Designing a minibinder against Streptomyces DsbA

The target is disulfide bond formation protein DsbA from an unclassified Streptomyces: MSDSSSAHAPVPVLDVWCELQCPDCRTALDDLRALRARYGDRLELRLRHFPLEKHPHSFAAAQAAEEAAEQGQGWPYVEAVLGRVERLAREGEPVLIEVARELGLDDEEFDTALIDGRHILIVDADHAEGKAIGVTGTPTYVVGGELLDGGKSQEGLRERIEEIVDRLLAEAGQGS

The starting design is a 77-residue minibinder: SEEARRALEALLDEAVAVAAKIDDPRDRPKALRELYQEFHEKHPGITFEEQEAAKPPFSEALRELGKKQRAERARRQ

The predicted pose of the binder on its target:
């Protein structure tokens, strides 16, 4: 019968294209937290990296988030860094290191992950796909094939996401 | 797809070779980003799931290379 890959196919996926120097992405995490509470395992949330050239620390922060995720602390790391978004903009890498230490991450692995390139593939892959599908700013949501640009305004976007997710869940129940 | 998997495996071999030739670790991210940019331009159809499946081998290979390079530098001192 179906494996775990088949189980993932009917679950709606919300991709959120973000970078950690962006204040609007802090709001996106609040909405994602609310969506997780509402849907639980019936919605898969994926953070997609979209470092912006105008934000000099966003690429390093994306790599740091991937290392934290590998150490089992991905979402806590992302939330903590976005909570310090103004300090990240002013101070840069020291904020990334401070958060890693507060979460008890392995210092040696964390420091080397920022320079040995182990996470660059996934960060570049996310950025390349975002550009290809029309992402031009952060946060940008994609669900049910619909792209929702939160970079100008996030008003009503969670409600629209809920409408799409509810439709997709209803359609999956009809396919049984 | 099998084609995407083979392309990513070949990319890993290239990424390790590129990283191994770079003396200053601070120059490694730039070289790898250039390599990956070219790869993604040539392979625009690789899915999220395929990229995620490739992540553990890439992370492990570059992490292990970094460990070996640091150990070699320590021995030379």
């Amino acid at each position: 019968m179906s494996d775990s890959s088949s189980a993932h196919a009917p679950v709606p996926v919300l991709d959120v294209w973000c970078e950690l120097q962006c204040p609007d992405c802090r709001t996106a995490l609040d909405d994602l937290r609310a969506l997780r509470a509402r849907y639980g395992d019936r919605l898969e949330l994926r953070l997609r990296h979209f470092p912006l050239e105008k934000h000099p620390h966003s690429f390093a922060a994306a790599q740091a988030a991937e290392e934290a995720a590998e150490q089992g602390q991905g979402w806590p790391y992302v939330e903590a860094v976005l909570g310090r978004v103004e300090r990240l903009a002013r101070e840069g890498e020291p904020v990334l290191i401070e958060v890693a230490r507060e979460l008890g991450l392995d210092d040696e692995e964390f420091d080397t992950a920022l320079i040995d390139g182990r996470h660059i593939l996934i960060v570049d892959a996310d950025h390349a796909e975002g550009k290809a599908i029309g992402v031009t700013g952060t946060p940008t949501y994609v669900v049910g094939g619909e792209l929702l640009d939160g970079g100008k305004s996030q008003e009503g976007l969670r409600e629209r996401i809920e409408e799409i997710v509810d439709r997709l869940l209803a359609e999956a129940g009809q396919g049984s | 797809s099998e084609e995407a998997r083979r392309a990513l495996e070949a990319l890993l071999d290239e990424a390790v070779a590129v990283a191994a030739k770079i003396d200053d670790p601070r120059d490694r991210p730039k070289a790898l980003r250039e390599l990956y940019q070219e790869f993604h331009e040539k392979h625009p159809g690789i899915t999220f799931e395929e990229q995620e499946a490739a992540k553990p081998p890439f992370s492990e290979a570059l992490r292990e290379l970094g460990k070996k390079q640091r150990a070699e530098r320590a021995r030379r001192q």

The site centers on a target helix with a nonpolar face, formed by I120, L121, I122, A125 and A128, beside the acidic D124. Charged target residues, including R46, R48, E66, E70, E109 and R118, border this patch, and the binder covers it with its second and third helices. Every structure and binding outcome here is computed, and none is measured.

What does F to Y at position 48 do? In the binder's third helix, this phenylalanine rests against target R46 and R48. The result is a predicted gain, and the candidate becomes the current lead. Tyrosine keeps both contacts, and its hydroxyl may suit these polar surroundings.

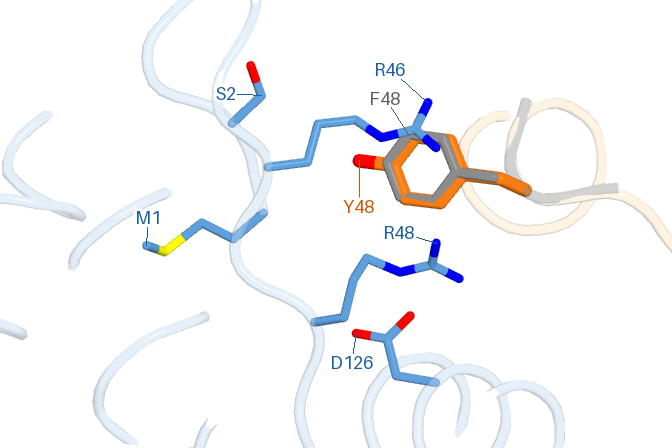
F to Y at position 48, with the old side chain gray, the new one orange and target residues, including R46 and R48, blue. Throughout, dashed lines are the polar contacts of just the one model drawn; the discussion ignores those that don't recur across predictions.

How does a candidate fare with Y to F at position 36, E to L at 52, F to Y at 58 and R to L at 63? Binder Y36 contacts target I120, L121 and D124; E52 grazes target M1 and I122; F58 meets target L121; and R63 pairs with target E70 and E109. The calculation strongly disfavors it. The pose shifts, and although both leucines find contacts, position 36 retains only I120. Losing the salt bridges and binder H40's hydrogen bond to target D124 may contribute, but no substitution is isolated.

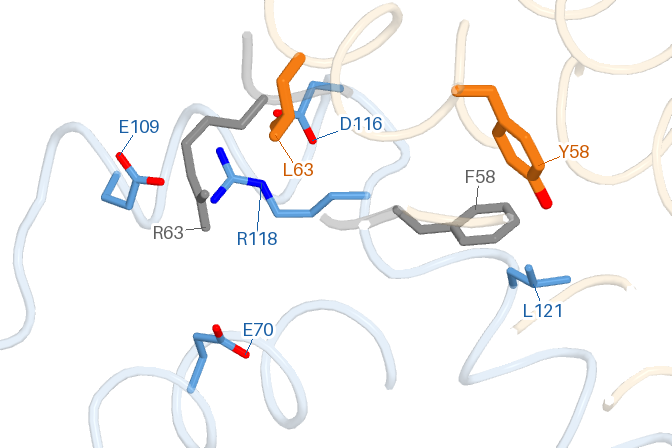
R to L at position 63 and F to Y at 58, near target E70, E109, R118 and L121.

What follows from R to A at position 28? This second-helix arginine only brushes target I115. The predicted loss is large. Alanine makes no steady contact, and binder H40 loses its hydrogen bond to target D124, suggesting an indirect effect.

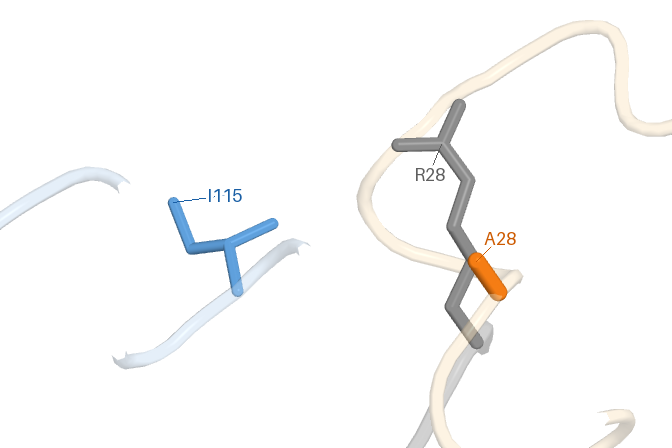
R to A at position 28, beside target I115.

What about L to R at position 11? This first-helix leucine lightly touches target L121. The candidate is far inferior by the score. Arginine finds no lasting partner, and binder L32, H40 and Q51 each lose an interaction, perhaps because the charge disturbs packing between the binder's helices.

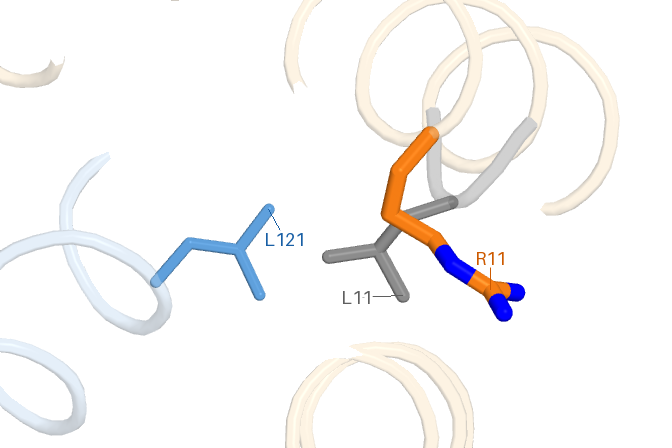
L to R at position 11, near target L121.

How is H to F at position 40 received? The second-helix histidine hydrogen-bonds to target D124 and lies against A125 and A128. The calculation favors this candidate, which becomes the current lead. Phenylalanine gives up the hydrogen bond but keeps those neighbors and adds target L121, probably a better match for the nonpolar patch.

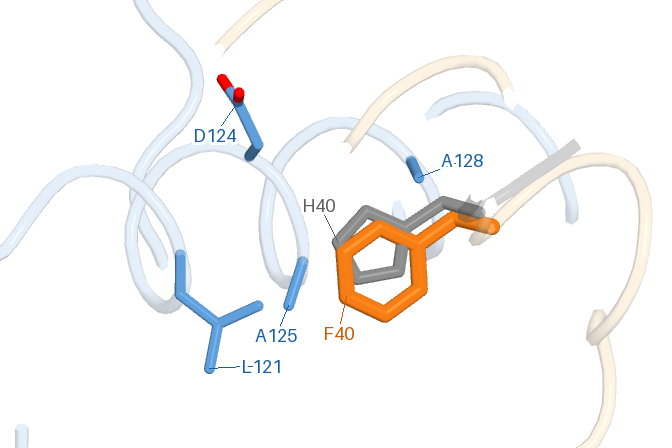
H to F at position 40, with target L121, D124, A125 and A128.

Does S to N at position 59 matter? The third-helix serine skims target E70, R118 and H119. The substitution is predicted to be neutral and is not kept. Asparagine touches the same residues just as lightly.

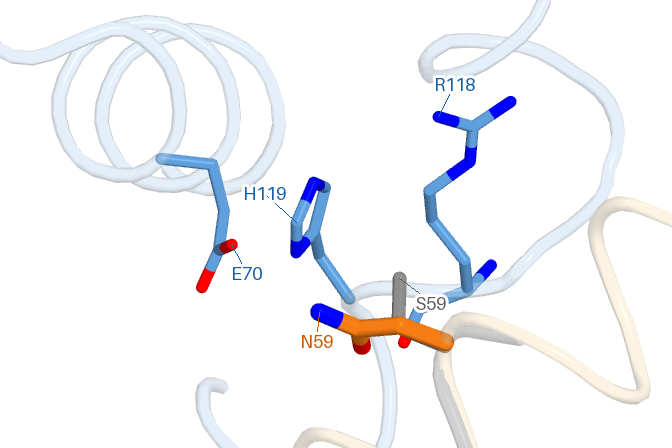
S to N at position 59, near target E70, R118 and H119.

What happens with F to W at position 58? This third-helix ring leans on target L121. The change is predicted to be strongly deleterious. Tryptophan still meets L121, so the contacts do not explain the result; its larger ring may fit poorly.

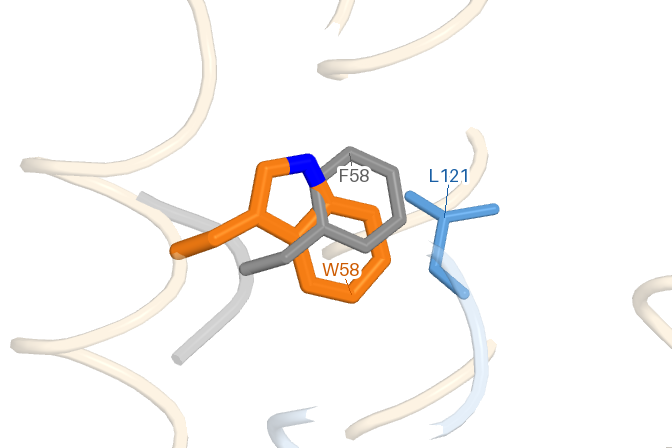
F to W at position 58, beside target L121.

What comes of R to V at position 33, F to M at 40, R to W at 63 and R to T at 70? Binder R33 contacts target F59 and pairs with D124, F40 covers the nonpolar patch, R63 pairs with target E109, and R70 touches target T112. Together they bring a large predicted loss. The binder can no longer be placed reliably. Removing the salt bridges may contribute, though the effects cannot be separated.

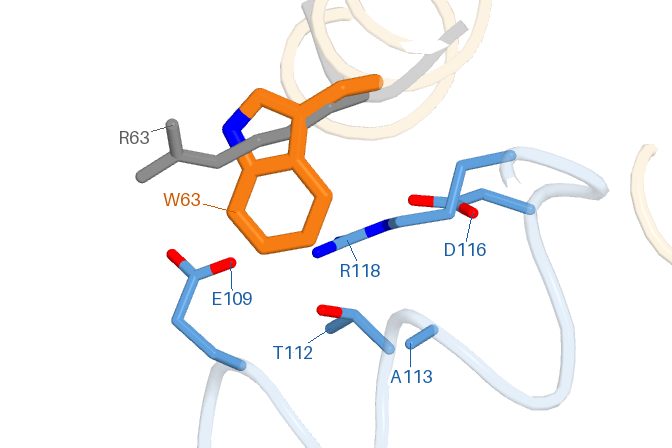
R to W at position 63, overlaid on the current lead's pose near target E109 and R118.

And Y to F at position 36, H to Y at 43, Y to R at 48 and S to D at 59? Binder Y36 spans target I120, L121 and D124; loop residue H43 has no steady contact; Y48 meets target R46 and R48; and S59 skims the charged border. By the score, this candidate is far inferior. Position 36 keeps its contacts, while the new arginine pairs with target D126 but approaches target R48. That repulsion may matter, as may the lost salt bridge between binder K55 and target E66.

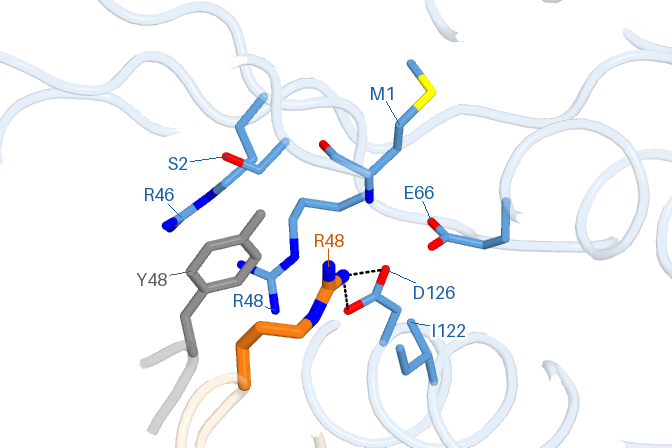
Y to R at position 48, among target R46, R48, I122 and D126.

What is the effect of L to N at position 32? The second-helix leucine sits against target G117 and I120. The calculation strongly disfavors the substitution. Asparagine hardly reaches I120, suggesting that a shorter, polar side chain leaves this surface poorly covered.

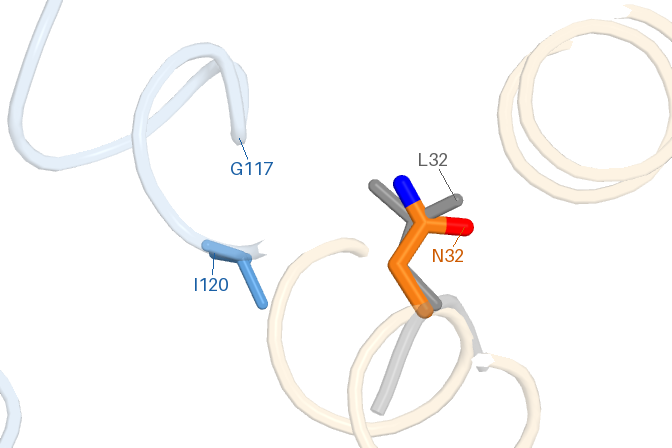
L to N at position 32, with target G117 and I120.

How do P to Q at position 29, E to D at 50, Q to V at 51 and S to E at 59 combine? Binder P29 touches target I120, E50 has no steady contact, Q51 meets target A125, and S59 skims the border. The set is predicted to be beneficial and joins the current lead. Glutamine hydrogen-bonds to target Q63 and the backbone of L114 and I115, while valine contacts target L121, I122 and A125. Glutamate rests on target R118 and H119, near the like-charged E70, and aspartate finds no partner. The added hydrogen bonds and nonpolar contact plausibly help, but no single substitution can be credited.

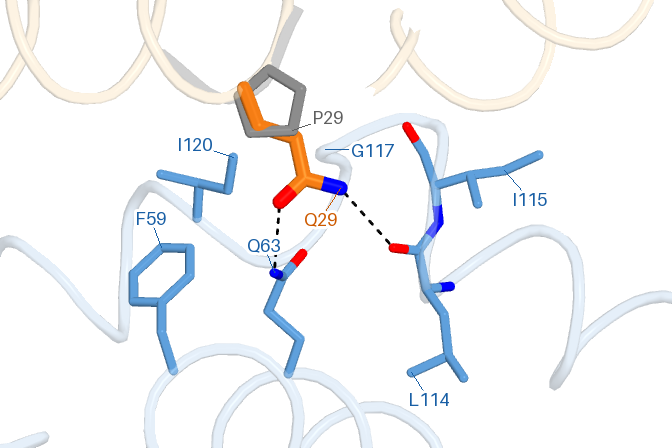
P to Q at position 29, with target Q63, L114, I115 and I120.

What does E to Q at position 49 change? This third-helix glutamate forms a salt bridge with target R46. The candidate is about level by the score, so glutamate stays. Glutamine only grazes R46, suggesting that the charge pair adds little.

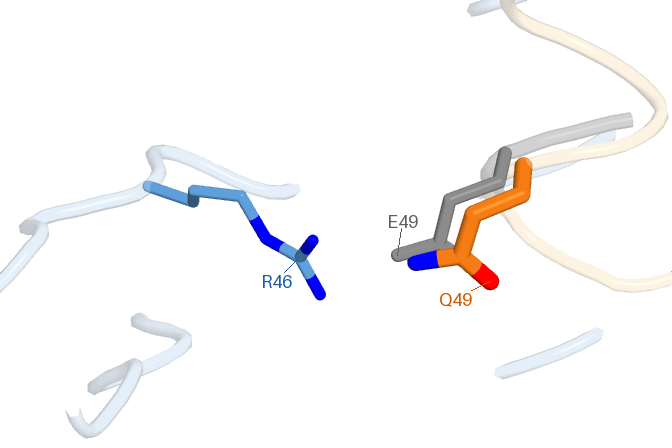
E to Q at position 49, beside target R46.

What results from Q to V at position 29, R to F at 33, Y to K at 36 and V to Y at 51? Binder Q29 supplies the hydrogen bonds just described, R33 contacts target F59, I120 and D124, and binder Y36 and V51 cover the central helix. The predicted loss is large. No dependable pose emerges, possibly because hydrogen bonding and nonpolar fit are disrupted together.

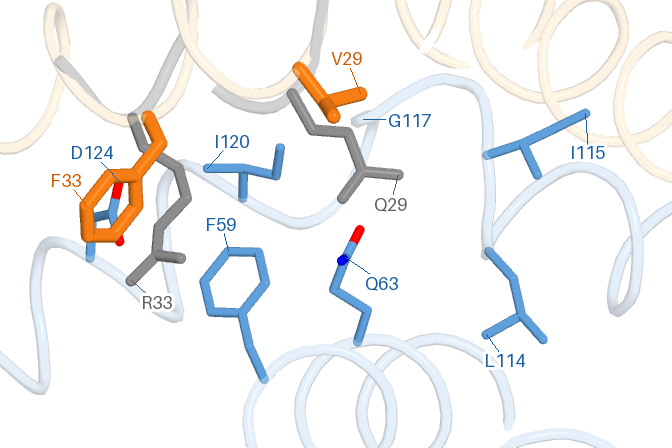
Q to V at position 29 and R to F at 33, overlaid on the current lead's pose near target F59, Q63, I120 and D124.

How does F to R at position 40 fare? The ring covers target L121, D124, A125 and A128. This candidate is inferior by the score. Arginine forms a salt bridge with D124 but loses L121 and A125, and binder Q29 loses its backbone hydrogen bonds. As with histidine, a polar link to D124 seems worth less than nonpolar coverage.

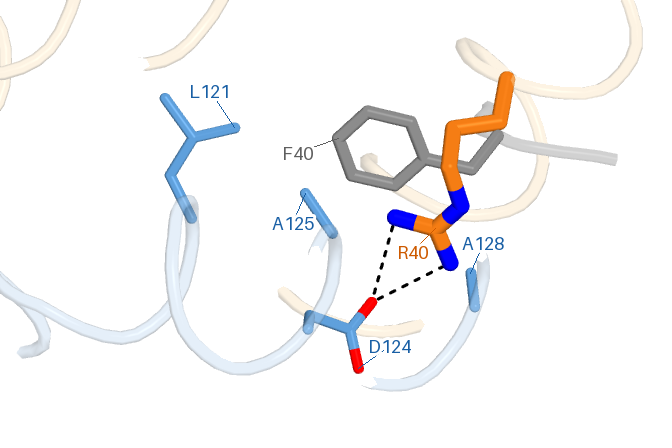
F to R at position 40, with target L121, D124, A125 and A128.

What about R to K at position 33? The second-helix arginine lies against target F59 and I120 and pairs with D124. The change is predicted to be neutral, and arginine stays. Lysine keeps only the F59 contact, so the others appear dispensable here.

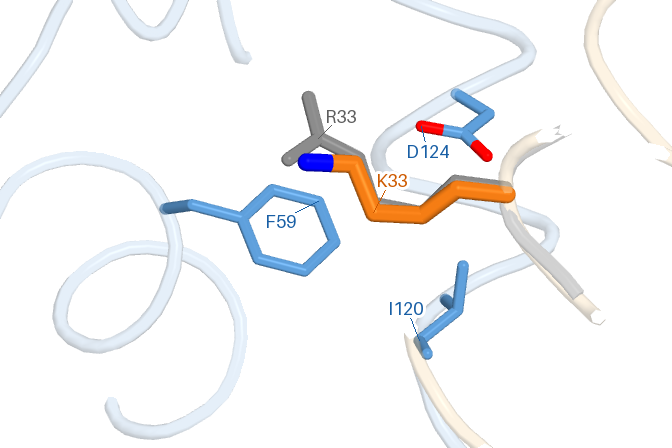
R to K at position 33, near target F59, I120 and D124.

Does E to S at position 59 make a difference? Glutamate contacts target R118 and H119, close to E70. The calculation favors neither version, and the current lead stands. Serine touches all three only lightly, and the tie suggests that the earlier combined gain comes from the other substitutions.

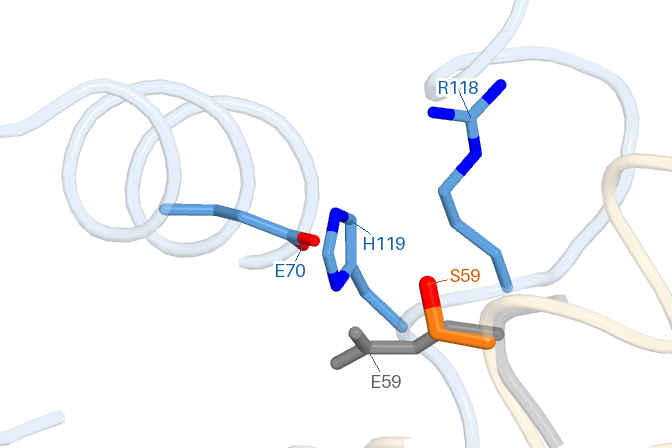
E to S at position 59, near target E70, R118 and H119.

The best design, far superior to the start by the score and with a confidently predicted interface, carries Q29, F40, Y48, D50, V51 and E59: SEEARRALEALLDEAVAVAAKIDDPRDRQKALRELYQEFFEKHPGITYEDVEAAKPPFEEALRELGKKQRAERARRQ

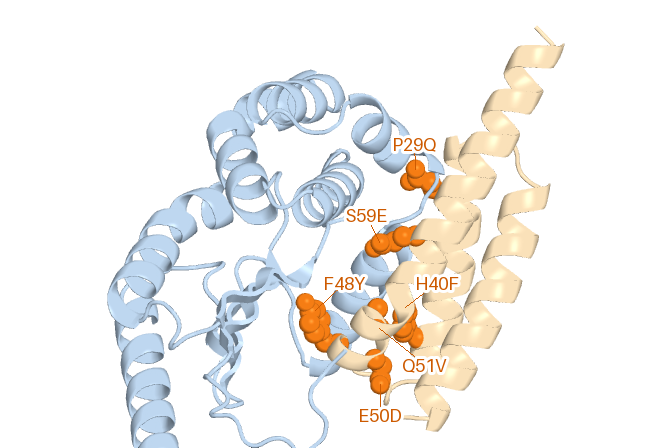
The final complex, with the target pale blue, the binder pale orange and side chains that differ from the start as orange spheres.

What does this target want from a binder? The predictions favor nonpolar coverage of its central helix, with leucine at binder position 32 and phenylalanine at 40 and 58, plus tyrosine at 48 against the target's arginines. Binder Y36 and V51 extend that coverage and Q29 hydrogen-bonds to the target backbone, though these are tested only in combinations. Positions 33, 49 and 59 tolerate the single polar replacements tried. The predictions disfavor asparagine at 32, arginine at 40 and tryptophan at 58, and they favor keeping binder L11 and R28, whose importance is easy to miss from their light contacts.